An aspartate near the end of a helix was the most distinctive residue of this site, offering a binder both a charged carboxylate and a stretch of accessible backbone. It belonged to a cation transporter from Anaerovibrio, of which the sequence here may be a single domain. The binder was a nanobody (VHH) of 124 residues. All structures were predictions, and effects on binding were inferred from their interface scores rather than measured.

Target sequence: MKKNIKLDGLDCAVCAGKMEDGISKLEGVKSCKISYMSQRMIIDVEDGSYDTVMKSAKKIIHDLEPDVIING

Starting nanobody: QVQLVESGGGLVQTGDSLRLSCAASGRTIHIDQMGWFRQAPGKERELVAAINSDGSTTYYADFAKGRFTISRDNAKNMLYLRMSSLKPEDTAVYYCAAAYNLVITTRAERYMYWGQGTQVTVSS

This is the structural model for those sequences.
Amino acid sequence: MKKNIKLDGLDCAVCAGKMEDGISKLEGVKSCKISYMSQRMIIDVEDGSYDTVMKSAKKIIHDLEPDVIING
Amino acid sequence: QVQLVESGGGLVQTGDSLRLSCAASGRTIHIDQMGWFRQAPGKERELVAAINSDGSTTYYADFAKGRFTISRDNAKNMLYLRMSSLKPEDTAVYYCAAAYNLVITTRAERYMYWGQGTQVTVSS
């Protein structure tokens, strides 16, 4: 299951790269790409894993940039 | 972001005990899993022990069972590994690691943050 999620307030390209790397390490994530330029995360998750993955992804994103708004 | 710093390593003799400490700093409130890994020269990094967010669940590699105890103090942002009955085969660099997976994982590639490591050398 692939989702395109808006990340409002993403203002650090290095942080976006770290978010992408950390989220890709989560159980249930097939792939994760975060575009600093488009302000979007494209995440592909195993079926039934979306809610669990997003719980952890939100933690990663907010530990790196606390002011990002995740519009999923 | 999270920074992890290990301490407490050193040179000891067979049968000795050591306590390793790992100080976590930065935005640590959301870290779920923490673990200790070790790597001997020429070997792959391997899990020693892992502990979940509230300390209610622990995992130990077979070589660590009965000799090592993992614990964490979330108020101080500390992770500990008490090692007893040390053997020369325990000689390695020991790493503190942290992950956001909701359940304990033994796979090093699931851990997002790593310390620089502390050397433990056990002489005969």

Residues are numbered sequentially along each chain, without an antibody scheme. The aspartate was the target's D63, and in the starting model the binder's Q1, R27, H30 and Y100 gathered around it. CDR1 also met the target's K59 and P66, while CDR3 spread from the helix carrying T52, S56 and I60 to G22 and the loop at L26 and E27. Each trial made one mutation in the best design so far and was compared with it.

Y100G, in CDR3, ranked lower than the starting design. The tyrosine had rested against the target's K59, I60 and D63, hydrogen bonding to D63 and, through its backbone, to S56. With glycine, the complex could not be modelled with confidence. Removing the ring and hydroxyl probably took away both packing and polar recognition, and may have loosened the loop.

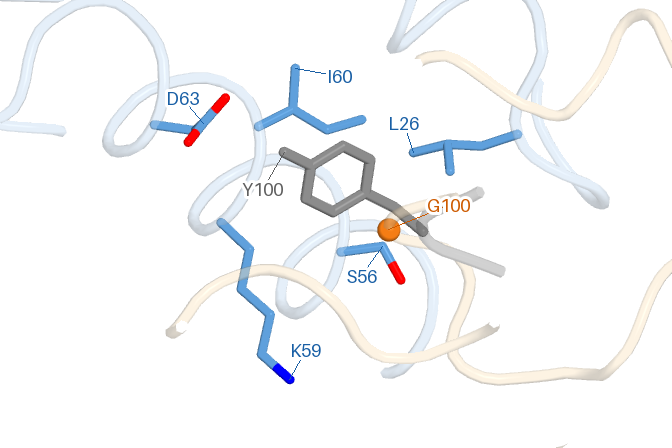
Y100G is shown with the target's S56, K59, I60 and D63, the old side chain in gray, the new in orange and target residues in blue. The close-ups each come from a single predicted structure, whose polar contacts are dashed; the text goes by what most predictions agree on, which may be fewer bonds.

R110S, also in CDR3, was predicted to bind worse. The arginine had lain against the target's E27 and formed a salt bridge with it. Serine, short and neutral, could hardly replace that pairing, although the variant gave no dependable arrangement to inspect.

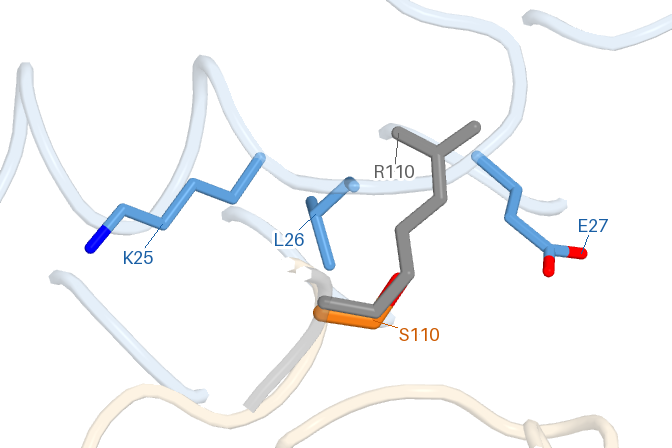
R110S is shown near the target's K25, L26 and E27.

In CDR1, R27N was inferior by the score. The arginine had covered the target's D63 and P66 and donated a hydrogen bond to the D63 backbone. Placement of the variant was uncertain. Asparagine can donate hydrogen bonds too, but it plausibly lacked the reach and packing surface needed here.

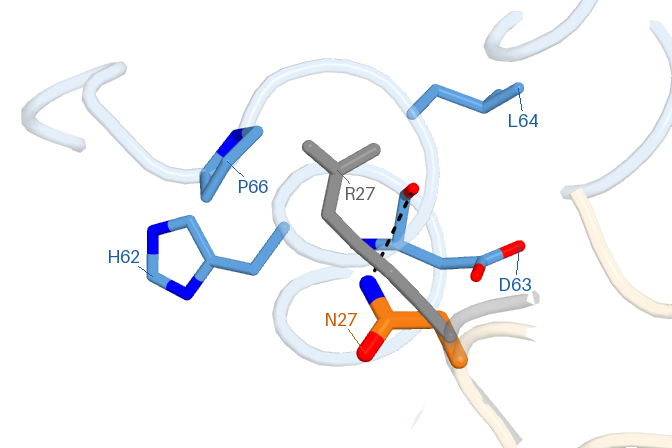
R27N appears beside the target's H62, D63, L64 and P66.

R110P was computed to be unfavorable, and no reliable binding mode emerged. Proline offered the target's E27 neither a positive charge nor a long side chain to lie against. Its ring may also have constrained the CDR3 backbone, but the missing arginine was explanation enough.

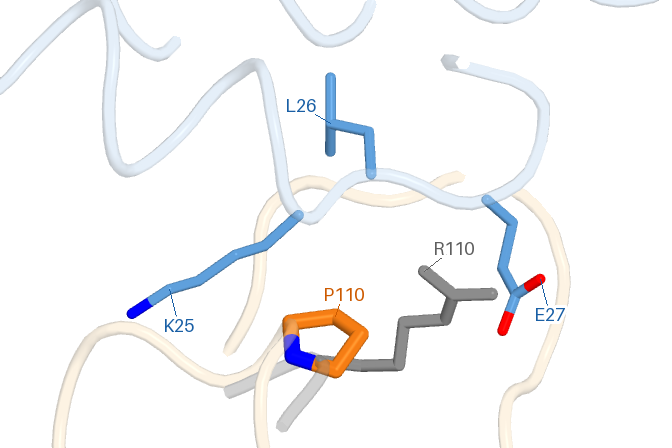
R110P is drawn with the target's K25, L26 and E27.

T28I, in CDR1, ranked higher and became the best design so far. The threonine had made no consistent contact with the target, and the isoleucine only grazed D63. Nearby, the binder's H30 gained a backbone hydrogen bond to D63. The benefit may therefore have been indirect, with the larger nonpolar side chain helping to seat the loop.

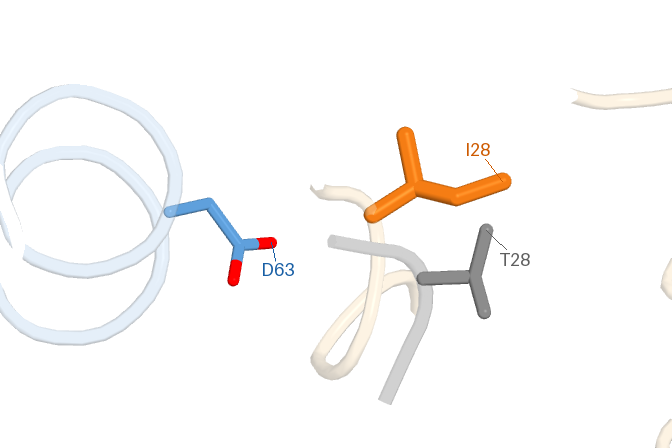
T28I is shown with the target's D63.

On this new background, N101D was predicted to bind far worse. The asparagine, in CDR3, had leaned on the target's L26 and hydrogen bonded to the backbone of E27. The variant had no trustworthy pose. Aspartate keeps the shape of asparagine but exchanges its amide for a negative charge, probably unwelcome so near the acidic E27.

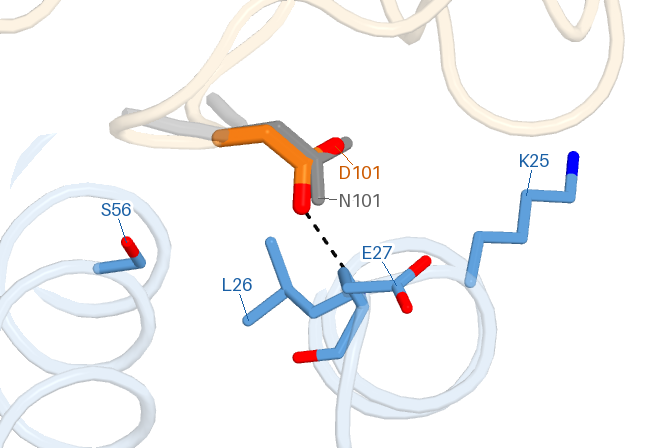
N101D appears among the target's K25, L26, E27 and S56.

D32E, in CDR1, was superior by the score and was carried forward alongside T28I. The aspartate had already formed a salt bridge with the target's K59. Glutamate kept the bridge and also packed against the lysine. Its extra methylene apparently allowed the same charge pair to fit together more closely.

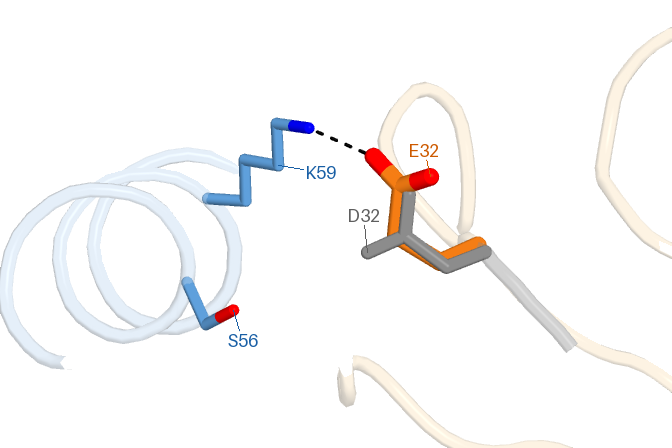
D32E is shown beside the target's S56 and K59.

Y111D ranked far lower, leaving the position of the binder unresolved. This CDR3 tyrosine had only brushed the target's K25, so its direct contact did not explain so large an effect. The ring may have supported the conformation of CDR3, or the new charge may have been poorly accommodated.

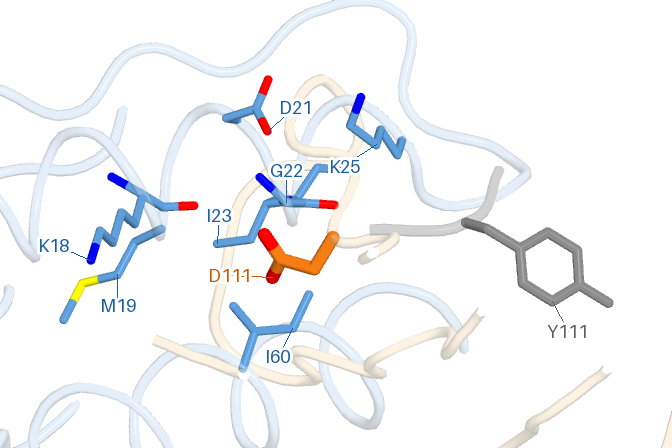
Y111D is shown with the variant laid onto the earlier design's pose, near the target's K18, D21, G22, K25 and I60.

The CDR3 mutation L102Y was computed to be unfavorable. Leucine had nestled against the target's T52 and K55, whereas tyrosine retained only T52. The larger side chain thus engaged less of the helix, suggesting that a branched aliphatic shape fitted this patch better than a flat ring.

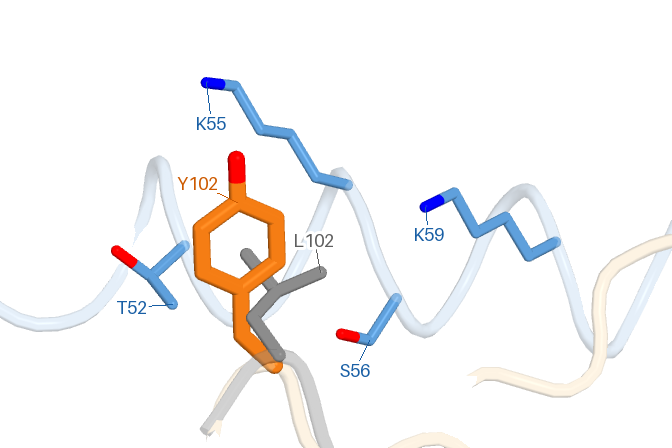
L102Y is drawn with the target's T52, K55, S56 and K59.

E32G was far inferior by the score. Both the salt bridge and the packing with the target's K59 disappeared, and glycine found no lasting contact of its own. A backbone hydrogen bond that the binder's I29 had by then formed with D63 was also lost. Taken with D32E, this suggested that an acid reaching K59 helped hold CDR1 in place.

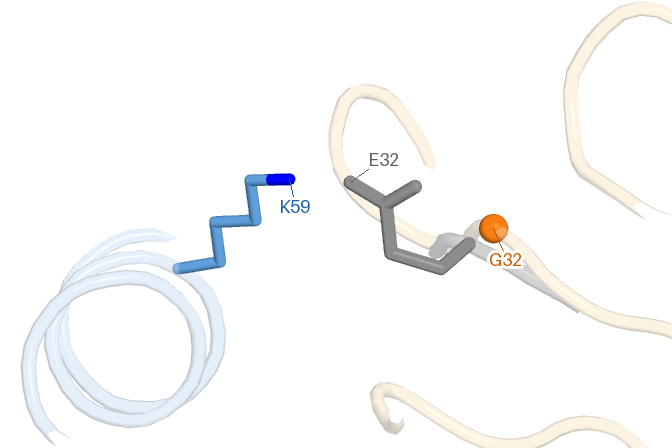
E32G is shown with the target's K59.

I28V was predicted to bind worse. Valine skimmed the target's D63 much as isoleucine had, but the neighboring I29 lost its backbone hydrogen bond to that residue. Since threonine and valine are similar in size and both ranked below isoleucine, the additional carbon may have mattered for positioning the loop.

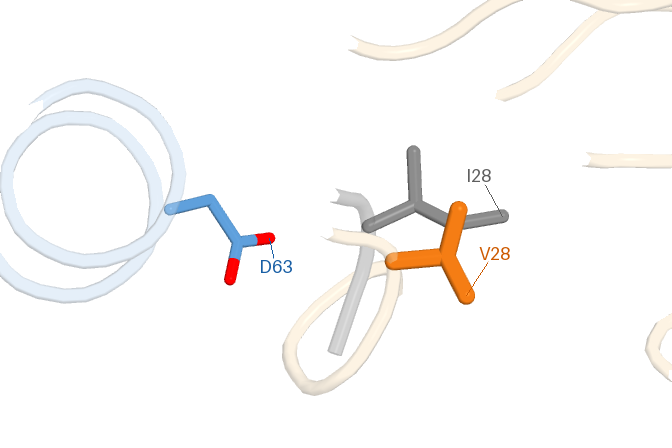
I28V appears next to the target's D63.

With N101I, the design ranked far lower and could not be placed reliably. Isoleucine might in principle have packed against the target's L26, as asparagine had, but its side chain could not hydrogen bond to the E27 backbone. Together with the aspartate result, this pointed to a preference for a neutral polar group.

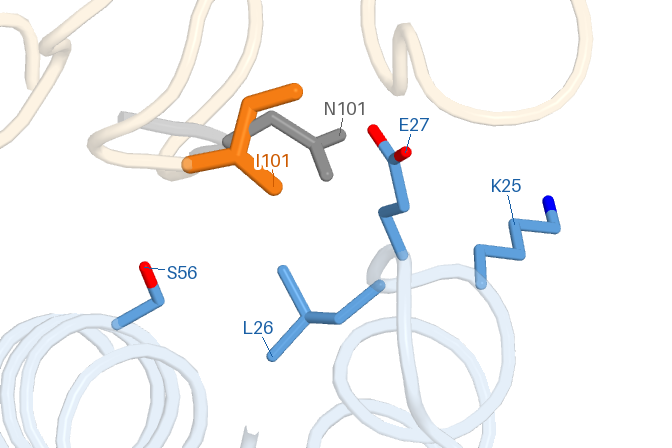
N101I is shown among the target's K25, L26, E27 and S56.

H30F, in CDR1, was computed to be strongly unfavorable. The histidine had lain across the target's K59 and D63, hydrogen bonding to D63 through both side chain and backbone. The variant yielded no convincing complex. Phenylalanine preserved aromatic character but lacked the ring nitrogens, and likely presented the carboxylate with a surface unable to satisfy it.

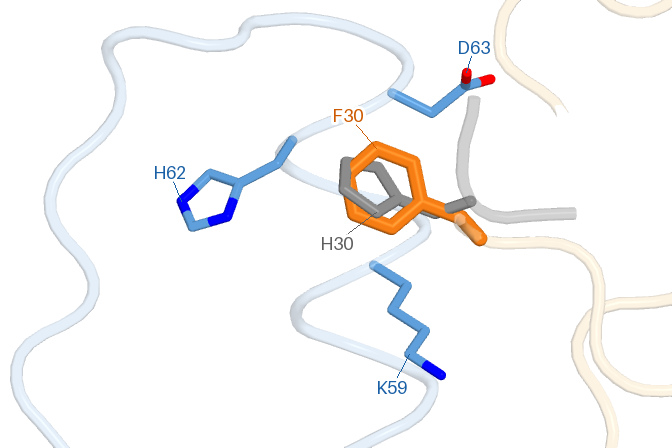
H30F is drawn beside the target's K59, H62 and D63.

R110M was predicted to bind much worse, with the binding geometry left in doubt. Methionine retained some of the length and flexibility that had let arginine lie along the target's E27, but it could form no salt bridge. A long side chain alone seemed insufficient.

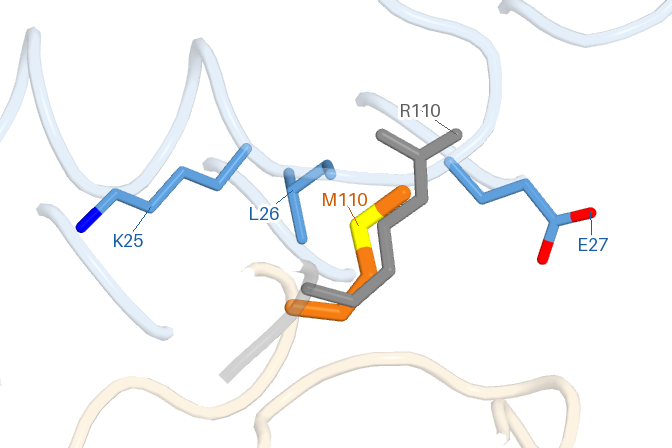
R110M appears with the target's K25, L26 and E27.

R110K was far inferior by the score. Despite its positive charge, lysine lost both the bridge and the packing with the target's E27, and made only glancing contact with K25. The binder's E109 gained a backbone hydrogen bond to K25, but the backbone bonds from I29 to D63 and from Y100 to S56 disappeared, as did the packing of N101 on L26. Serine, proline, methionine and lysine had all ranked below arginine, implying that the reach and broad, planar guanidinium group mattered beyond charge alone.

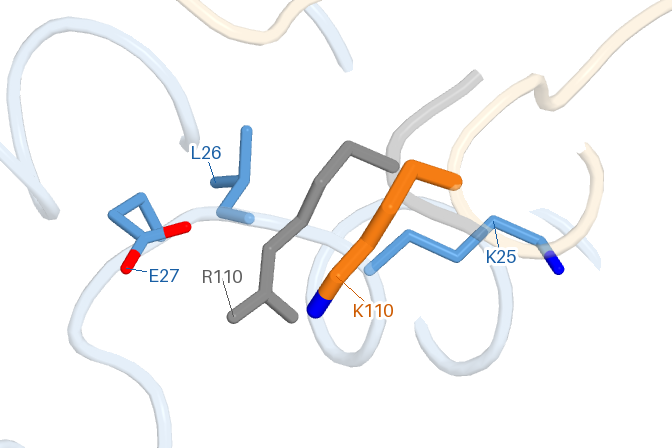
R110K is shown near the target's K25, L26 and E27.

The same exchange in CDR1, R27K, ranked lower. Arginine had sat firmly against the target's D63 and P66, while lysine made only marginal contact with either. As with asparagine earlier, the likely shortcoming was the loss of a long side chain ending in a flat group that could cover this surface.

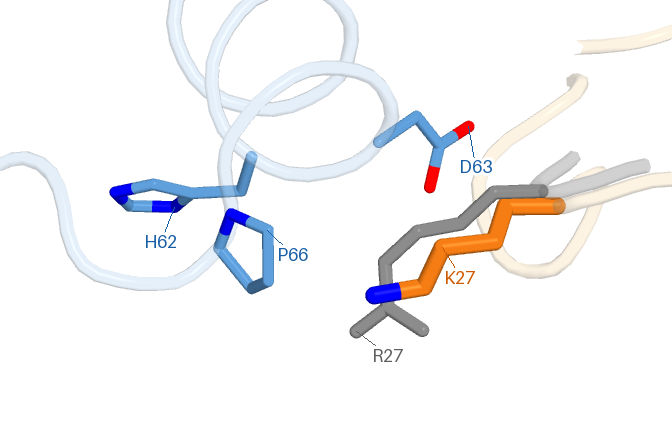
R27K is drawn with the target's H62, D63 and P66.

I28K was computed to be very unfavorable. Like isoleucine, lysine scarcely met the target's D63, and it formed no salt bridge there. Meanwhile the binder's I29 lost its backbone hydrogen bond to D63, and L102 came away from K55. A nearby acid had not made a basic residue useful, which again suggested that position 28 acted through the seating of the loop.

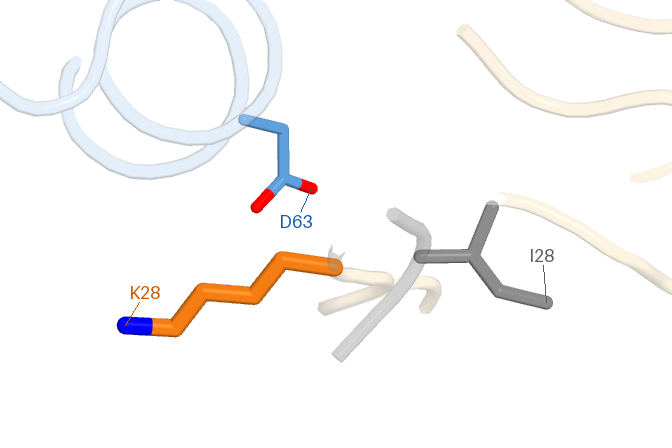
I28K is shown near the target's D63, with the old binder laid onto the new pose.

I29P, in CDR1, was predicted to bind better and joined T28I+D32E in the best design so far. Proline, having no backbone NH, gave up the isoleucine's hydrogen bond to the target's D63 and packed against that residue instead. The binder's R27 also gained a hydrogen bond to the backbone of H62. Although the I29 bond had vanished in several lower-ranked variants, it was evidently dispensable here, perhaps because proline fixed the loop in a suitable shape.

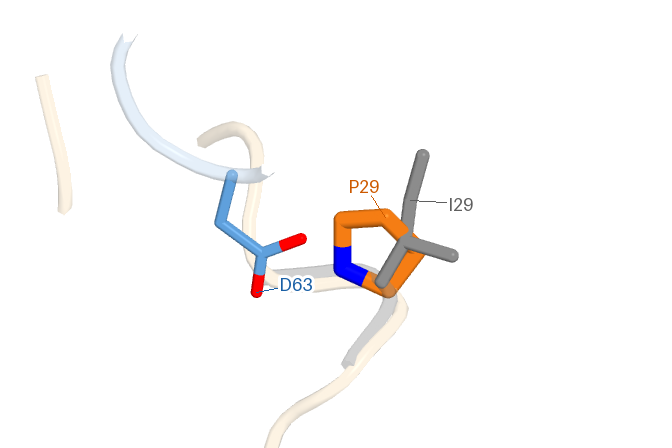
I29P appears beside the target's D63.

N101D, tried again with the proline present, ranked far lower. This time the aspartate was modelled against the target's L26, still hydrogen bonded to the E27 backbone, while the binder's R27 lost its bond to H62. The local contacts did not explain the size of the drop. A penalty for placing negative charge near E27 remained a plausible reading of both aspartate trials.

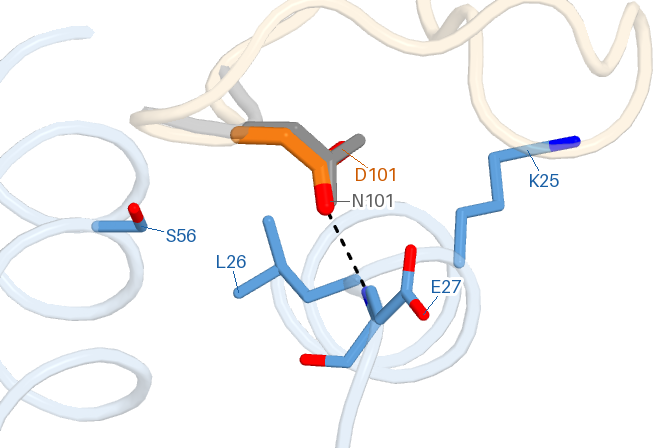
N101D is shown with the target's K25, L26, E27 and S56.

The best design overall carried T28I+I29P+D32E, all in CDR1. It ranked far higher than the starting nanobody, although its predicted interface was only moderately confident.

Final nanobody: QVQLVESGGGLVQTGDSLRLSCAASGRIPHIEQMGWFRQAPGKERELVAAINSDGSTTYYADFAKGRFTISRDNAKNMLYLRMSSLKPEDTAVYYCAAAYNLVITTRAERYMYWGQGTQVTVSS

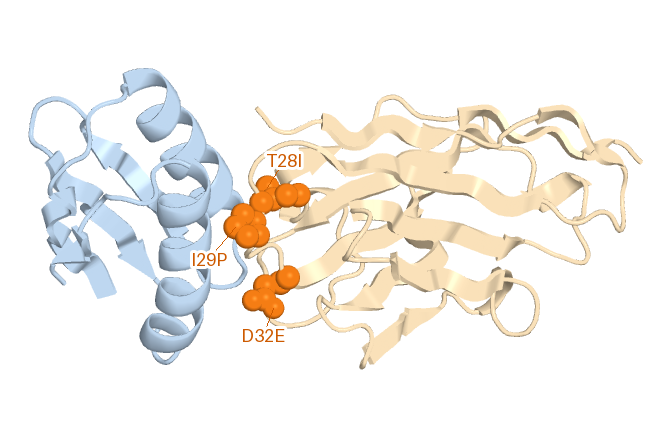
The whole final complex is shown with the target in pale blue, the binder in pale orange and the side chains that differ from the start as orange spheres.

The predictions favored a binder that surrounded the target's D63 and K59 with side chains able both to pack and to make polar contacts. In the binder, this meant histidine at 30 and tyrosine at 100, each hydrogen bonding to D63, and glutamate at 32 pairing with K59. Arginine at 27 covered D63 and P66 while reaching the backbone of H62 and D63. Isoleucine at 28 and proline at 29 were preferred, probably in part for shaping CDR1.

Across the rest of the site, the predictions favored arginine at binder position 110 for the target's E27, a neutral amide at 101 for L26 and the E27 backbone, and leucine at 102 for T52 and K55. Tyrosine at 111 was worth keeping despite its slight contact. The binder's M112 rested on G22 and I60 but was never varied. The changes to avoid, by these computations, were glycine at 32 or 100, aspartate at 101 or 111, nonpolar replacements at 30 or 101, a tyrosine ring at 102, valine or lysine at 28, and replacement of the arginine at 27 or 110, even by lysine.